# Side-chain choices for a minibinder against Enhancer of rudimentary homolog

The binder covers a face of Enhancer of rudimentary homolog built mainly from β-strands. Aromatic and aliphatic side chains form a hydrophobic patch there, with arginines on the nearby loops and aspartates on the strands.

Target sequence: MAGRHTIILMQPSQNRATRTFMDFNSVNHALDGRLLYGMTGICGLYERKIRDINPMARDLTYDINDLYNFIDGLTDISALVFDRSLHAFLPYDRRWIKQEMFQHLKRLAQQ

Starting binder sequence: SSEAFQKVLAELAKDFKQQSLEDLEADMKEFKGRIKNKEKKPQTEEIPSAKKFFEGVYDALLKAYEKKAQ

Co-folded model of the target and the binder:
Amino acid sequence: MAGRHTIILMQPSQNRATRTFMDFNSVNHALDGRLLYGMTGICGLYERKIRDINPMARDLTYDINDLYNFIDGLTDISALVFDRSLHAFLPYDRRWIKQEMFQHLKRLAQQ
Amino acid sequence: SSEAFQKVLAELAKDFKQQSLEDLEADMKEFKGRIKNKEKKPQTEEIPSAKKFFEGVYDALLKAYEKKAQ
């Protein structure tokens, strides 16, 4: 049980009806493309967008600049991550999410 | 509740004021379902805290709904 429970608060467009809240057992799950309880992480949302634009795409590459552009294109995004030592959720902004995504992609590339 | 939760809830309350009654009602149904989902999970230390956050979101939605309805 090494994961930290993570809530992603996201508004993809200026239309407030697009606002969504996602929660995951860990930061890594919130970043990746794995579907959990009908929810997927940021990479999964990116993949969904790319497949909507080009349904014939088969090999999706994770170019960090494309992911940064995707994240920067969201009207709003932030995270609440549970800290076990404080017994509380701590807030994190878009800049932190991009940094964690870079580390996530580095780890995936080394597998 | 943490200070982080209160800041997020205050910003959401501003957004909820701009939503239609129809959208507010839909969001209330969604968050009621999320609260129920947390009640079904094993109650490890983070789950009650996450549930409390979603209850705060529901309460903010309800306040916006009641103000806009009358």
């Amino acid at each position: 049980m090494a994961g930290r429970h993570t809530i992603i608060l996201m508004q993809p467009s200026q239309n407030r009806a697009t606002r969504t809240f996602m929660d995951f057992n860990s930061v890594n799950h919130a970043l990746d493309g794995r579907l959990l309880y009908g929810m997927t992480g940021i990479c999964g949302l990116y993949e969904r967008k790319i497949r909507d634009i080009n349904p014939m795409a088969r090999d999706l590459t994770y170019d960090i600049n494309d992911l940064y552009n995707f994240i920067d294109g969201l009207t709003d995004i932030s995270a609440l991550v549970f800290d076990r030592s404080l017994h509380a959720f701590l807030p994190y902004d878009r800049r932190w999410i991009k940094q964690e995504m870079f580390q996530h992609l580095k780890r995936l590339a080394q597998q | 509740s943490s200070e982080a939760f209160q800041k997020v809830l205050a910003e959401l309350a501003k957004d909820f004021k701009q939503q239609s009654l129809e959208d507010l009602e839909a969001d209330m149904k969604e968050f009621k379902g999320r609260i129920k989902n947390k009640e079904k999970k094993p109650q490890t230390e983070e789950i009650p805290s996450a549930k409390k956050f979603f209850e705060g979101v529901y309460d903010a939605l309800l306040k916006a709904y009641e103000k806009k309805a009358q």

The starting design has 70 residues and meets the target with three helices. Helix 1 runs from target F89 and P91 to R16 and R19, helix 2 lies against target F21 and D23, and helix 3 covers target I7, L80, F82 and F89.

Every structure and outcome here is computed, and none has been measured in a lab. Each step mutates the baseline, meaning the best design so far, and is compared with it.

## Step 1: V8R and D15Q

V8R with D15Q gives a large predicted loss. In the baseline, binder V8 grazes target L9 and L80, while binder D15, further along helix 1, forms a salt bridge with target R16. The variant cannot be placed reliably. A long, charged arginine may sit poorly between leucines, but the two mutations are not tested apart. Neither is kept.

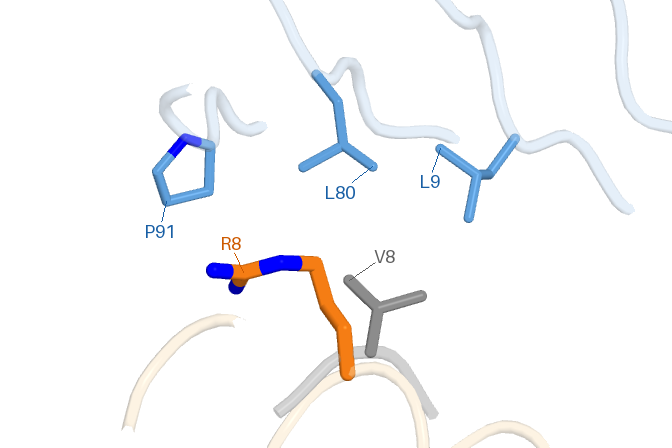
V8R laid onto the baseline pose near target L9, L80 and P91, with the old side chain gray, the new one orange and target residues blue. Only one of the repeated predictions is pictured each time, with dashes for its possible hydrogen bonds; the text goes by what most predictions agree on, which may be fewer bonds.

## Step 2: L12F and F53Y

The L12F and F53Y variant ranks far worse. Binder L12 on helix 1 rests against target R19 and F21, and binder F53 on helix 3 against target I7, F21 and L80. The new arrangement is uncertain. Both mutations add bulk around target F21, and tyrosine brings a hydroxyl into nonpolar surroundings, so crowding or an unsatisfied polar group could be responsible. The start remains the baseline.

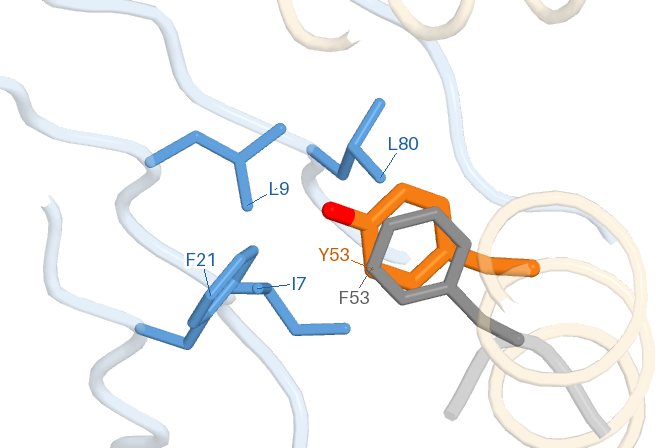
F53Y among target I7, L9, F21 and L80.

## Step 3: F5E and F31V

Together, F5E and F31V come out far ahead in the prediction. On helix 1, binder F5 lies against target L80 and F89; E5 instead contacts target A88 and F89 and hydrogen-bonds to the F89 backbone. On helix 2, the smaller V31 retains the contact with target F21.

Elsewhere, binder V8 settles against target L80, binder F16 against target F21 and binder Q19 against target R16, while binder D15 and R34 lose some packing. Removing two bulky rings may let the helices seat better, though neither mutation can take the credit alone. Both enter the baseline.

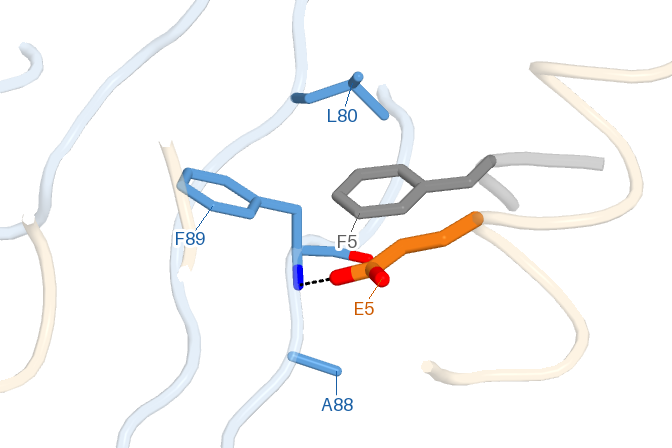
F5E beside target L80, A88 and F89.

## Step 4: E11K and E30Q

With E11K and E30Q, the design is much less likely to bind, by the model. Binder E11 on helix 1 has no consistent partner, whereas binder E30 on helix 2 hydrogen-bonds to target T20 and the backbone of target F21. No dependable structure emerges, and since glutamine can also form hydrogen bonds, the old contacts do not explain the loss. The baseline stands.

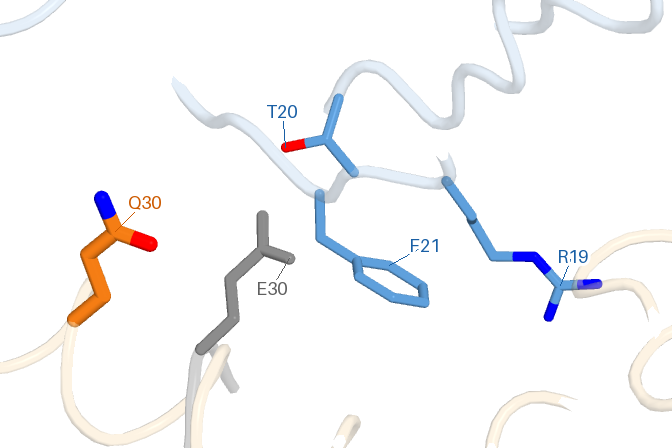
E30Q overlaid on the baseline pose, with target R19, T20 and F21.

## Step 5: R34M and E45L

The pair R34M and E45L underperforms in silico. Binder R34 on helix 2 forms a salt bridge with target D23 and a hydrogen bond to the target F21 backbone; M34 only rests against target F21, M22 and D23. In the loop before helix 3, binder L45 touches target F82 and H87 but lacks the glutamate's salt bridge to target R84 and its hydrogen bond to H87. Nonpolar contact seems a poor substitute for these polar links, and both mutations are dropped.

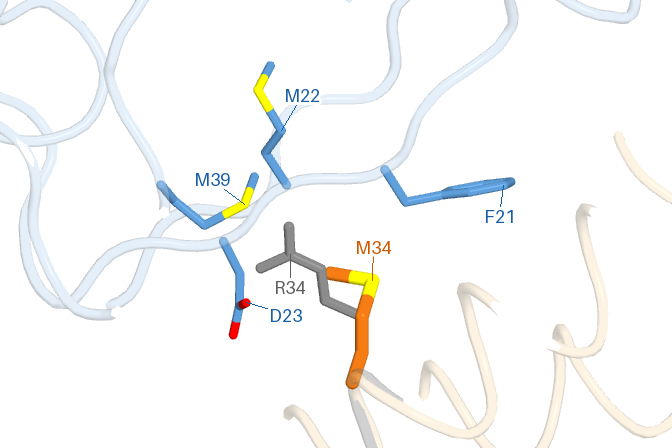
R34M with target F21, M22, D23 and M39.

## Step 6: E5N and D15Q

E5N with D15Q brings a predicted gain. The shorter binder N5 loses the backbone hydrogen bond and only brushes target L80 and F89. Binder Q15 trades the aspartate's salt bridges with target R16 and R19 for a hydrogen bond and packing with R19. Binder R34 also loses its hold on the target F21 backbone and M22.

With so much given up, the contacts do not readily explain the gain, although glutamine's longer reach may suit target R19. Both mutations are carried forward.

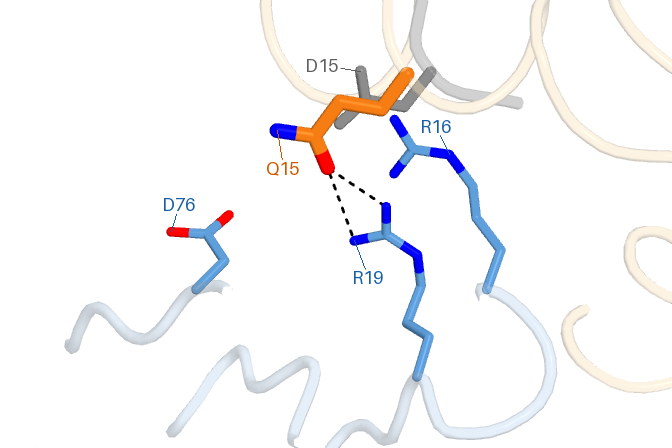
D15Q near target R16, R19 and D76.

## Step 7: S1M and R34K

S1M and R34K come out behind in the prediction. At the binder's N-terminus, S1 lightly touches target A88, F89 and L90, while M1 finds no lasting contact. Binder K34 keeps the salt bridge to target D23 and adds a hydrogen bond to the target F21 backbone. These contacts offer no clear cause for the loss. The baseline is unchanged.

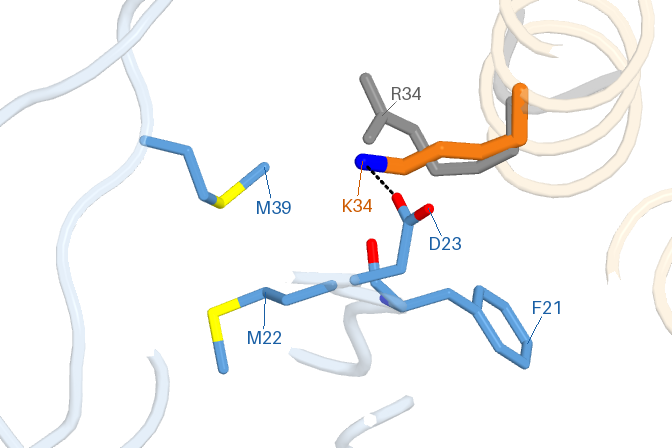
R34K beside target F21, M22, D23 and M39.

## Step 8: I47K and F54V

Combining I47K and F54V produces a large predicted loss. On helix 3, binder I47 only skims target H5, but binder F54 lies against target I7 and D23. The variant's position is unresolved. Valine may be too short to fill the ring's space, and either mutation could disturb the binder's own core. Neither is retained.

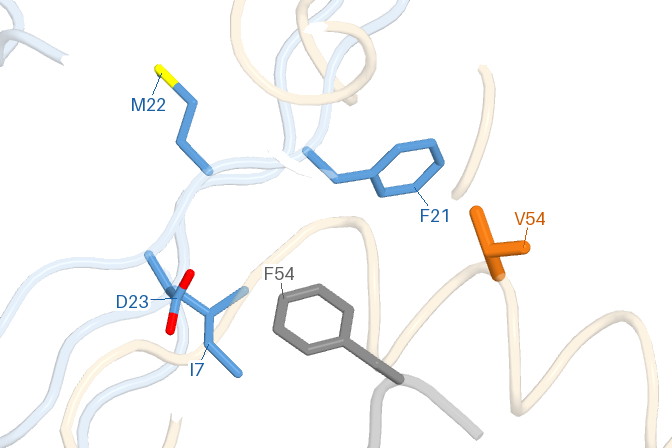
F54V laid onto the baseline pose, with target I7, F21, M22 and D23.

## Step 9: F16Q and S49V

F16Q plus S49V ranks far worse. Binder F16 on helix 1 contacts target R19 and F21, and binder S49 on helix 3 fits against target F82 and F89. Without a trustworthy structure, the likely costs are the loss of an aromatic partner for target F21 and a β-branched valine, which helices tend to disfavor. Both mutations are set aside.

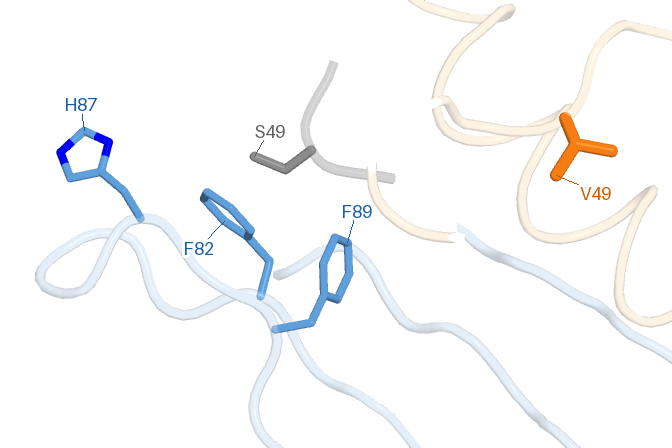
S49V overlaid on the baseline pose near target F82, H87 and F89.

## Step 10: D23L and K38Q

The binder mutations D23L and K38Q, both on helix 2, underperform by a wide margin in silico. Binder L23 touches target A17, as the aspartate does. Binder Q38 reduces the lysine's salt bridge with target D23 to a neutral hydrogen bond. Binder K41 picks up a salt bridge to that same target residue, yet the variant still trails. This suggests a role for lysine at position 38, though the leucine may contribute too. The baseline holds.

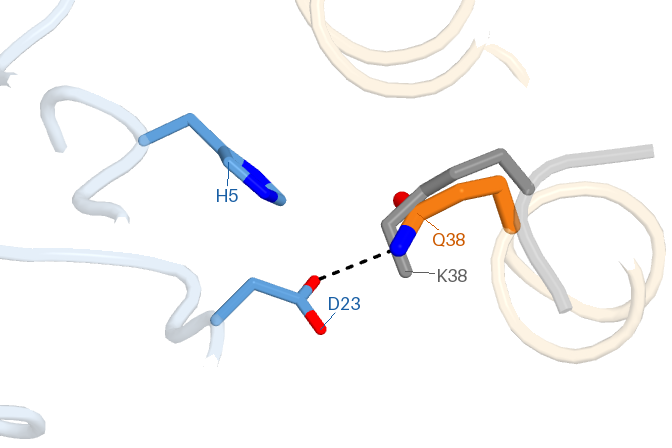
K38Q with target H5 and D23.

## Step 11: Q18A and K38R

By the model, Q18A with K38R makes binding much less likely. Alanine on helix 1 cannot form binder Q18's side-chain hydrogen bond to target R16. Arginine preserves the charge that binder K38 offers target D23, but has a broader end. The complex is too uncertain to show whether the missing bond or the altered shape matters more, and neither mutation is kept.

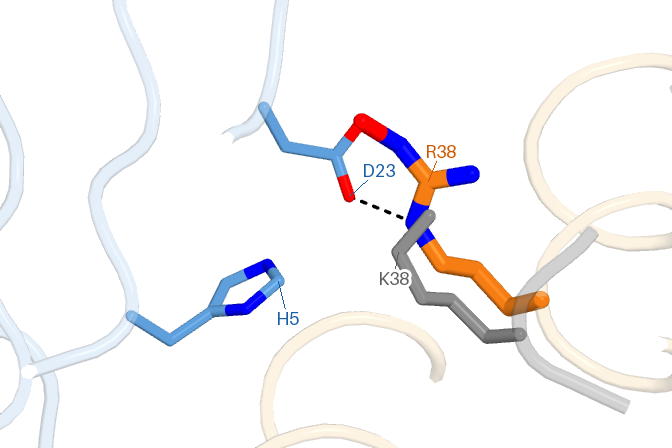
K38R near target H5 and D23.

## Step 12: D23W and S49Y

A binder carrying D23W and S49Y falls far behind in the prediction. Large rings replace binder D23, which touches target A17, and binder S49, which sits against target F82 and F89. No reliable placement results. One or both rigid rings may be hard to accommodate where a small residue already reaches the target. The baseline stays.

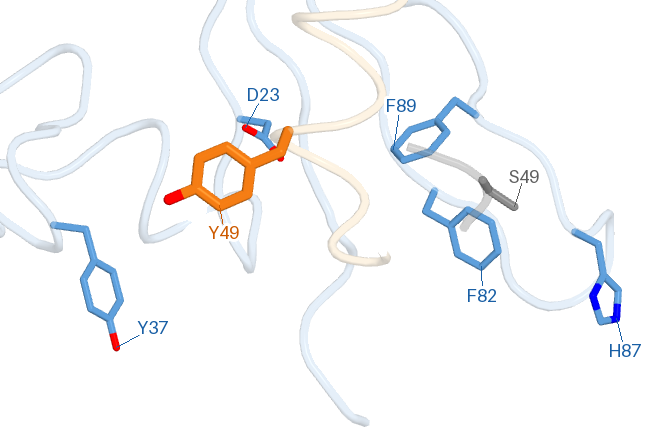
S49Y laid onto the baseline pose, with target D23, Y37, F82, H87 and F89.

## Step 13: N5E, E11K and E30Q

The combination of N5E, E11K and E30Q outperforms the baseline in silico. Binder E5 restores the hydrogen bond to the target F89 backbone, and binder K11 just reaches target D76. Binder Q30 gives up the hydrogen bond to target T20 and bonds to the backbone of both target R19 and F21, plausibly because an amide can donate as well as accept. Nearby, binder Q19 shifts from target R16 and R19 to A17, and binder D23 and D27 settle on target T18. All three mutations join the baseline.

This design differs from the step 4 variant only in having Q15 in place of D15. That comparison isolates a large predicted benefit for glutamine in this background.

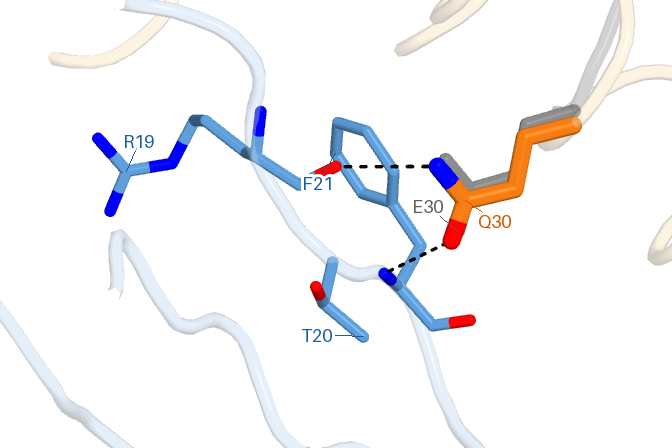
E30Q alongside target R19, T20 and F21.

## Step 14: V31Y, R34V and F53L

A large predicted loss follows V31Y, R34V and F53L. In the baseline, binder V31 touches target F21, binder R34 pairs with target D23 and leans on M39, and binder F53 covers target I7, L9 and L80. The variant has no well-defined binding mode. Renewed bulk at position 31, lost charge at 34 and reduced coverage at 53 are all possible causes. None of the three is kept.

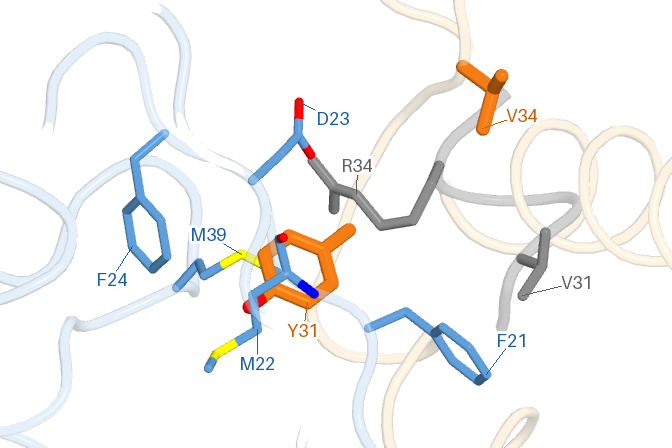
V31Y and R34V overlaid on the baseline pose, with target F21, M22, D23, F24 and M39.

## Step 15: S20N and S49E

With S20N and S49E, the design ranks far worse. Binder S20 lies in a loop without a regular target partner, so suspicion falls on binder position 49, where a carboxylate might be partly buried against target F82 and F89. The new contacts cannot be established, however, and asparagine could also alter the loop. The baseline is retained.

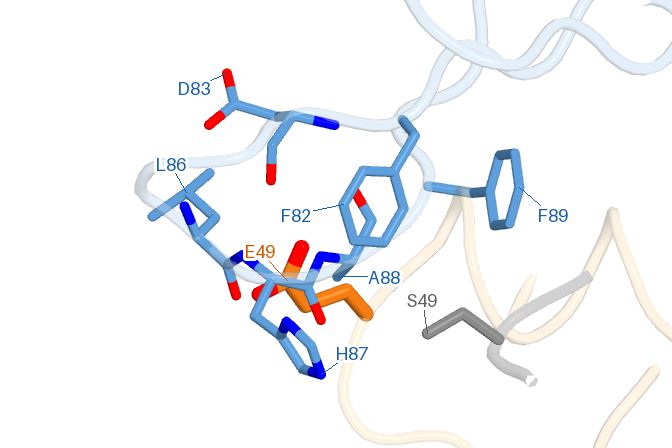
S49E laid onto the baseline pose among target F82, D83, L86, H87, A88 and F89.

## Step 16: Q15E and S49Q

Q15E and S49Q come out about level in the prediction. Binder E15 turns the hydrogen bond with target R19 into a salt bridge, but sits near the like charge of target D76. Binder Q49 keeps the contacts with target F82 and F89 and adds packing and a hydrogen bond with H87. Salt bridges also appear from binder K11 to target D76 and from binder E45 to target R84. Repulsion may offset these additions, and the baseline is not replaced.

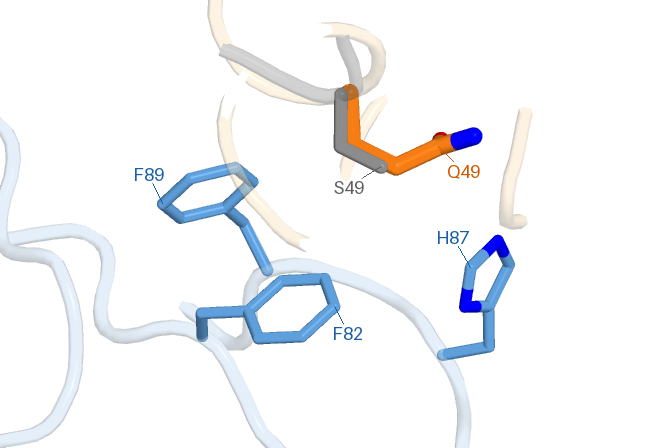
S49Q beside target F82, H87 and F89.

## Step 17: Q15D and Q19E

Q15D with Q19E underperforms heavily in silico. Binder Q15 hydrogen-bonds to target R19, and binder Q19, in the loop after helix 1, rests on target A17; where their replacements sit is uncertain. The variant equals that of step 4 plus Q19E, so the short aspartate could be enough to explain the loss. Charge alone seems insufficient, since E15 is tolerated alongside Q49. Neither mutation is adopted.

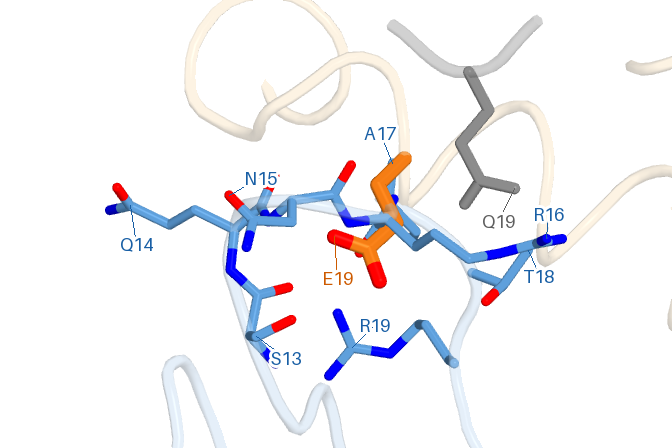
Q19E overlaid on the baseline pose near target R16, A17, T18 and R19.

## The final design: F5E, E11K, D15Q, E30Q and F31V

The step 13 design is the best overall. It ranks far better than the start, and its interface is predicted with confidence.

Final binder sequence: SSEAEQKVLAKLAKQFKQQSLEDLEADMKQVKGRIKNKEKKPQTEEIPSAKKFFEGVYDALLKAYEKKAQ

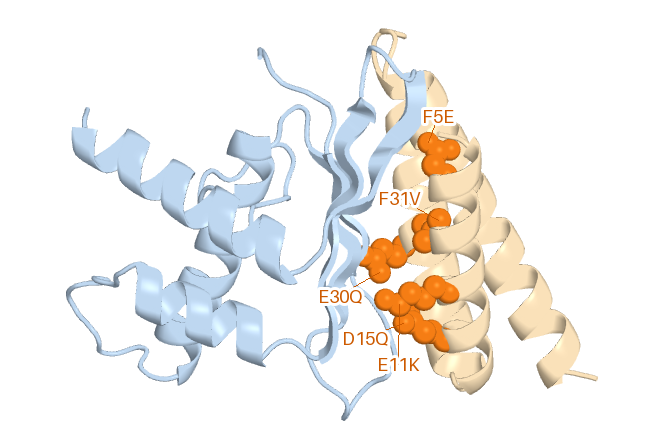
The whole final complex, with the target pale blue, the binder pale orange and the side chains that differ from the start as orange spheres.

## What this target wants from a binder

The predictions favor hydrophobic cover over the strands: binder F53 and F54 around target I7, binder V8 and F53 on target L80, and binder F16, V31 and V57 around target F21, with binder L12 against target R19. Because mutations come in groups, most preferences for single positions remain inferences.

Around that patch, the favored side chains are long and polar. Binder E5 and Q30 bond to the target backbone, and binder R34 and K38 both pair with target D23. Glutamine at binder position 15, facing target R19, has the most direct support. Position 49 accommodates serine or, alongside E15, glutamine.

The predictions argue against aspartate at binder position 15 when K11 and Q30 are present. More tentatively, they disfavor arginine at 8, extra bulk at 12 or 31, replacing the phenylalanines at 16, 53 or 54, and valine, tyrosine or glutamate at 49. Every variant that alters binder R34 or K38 ranks worse, even when the positive charge is preserved.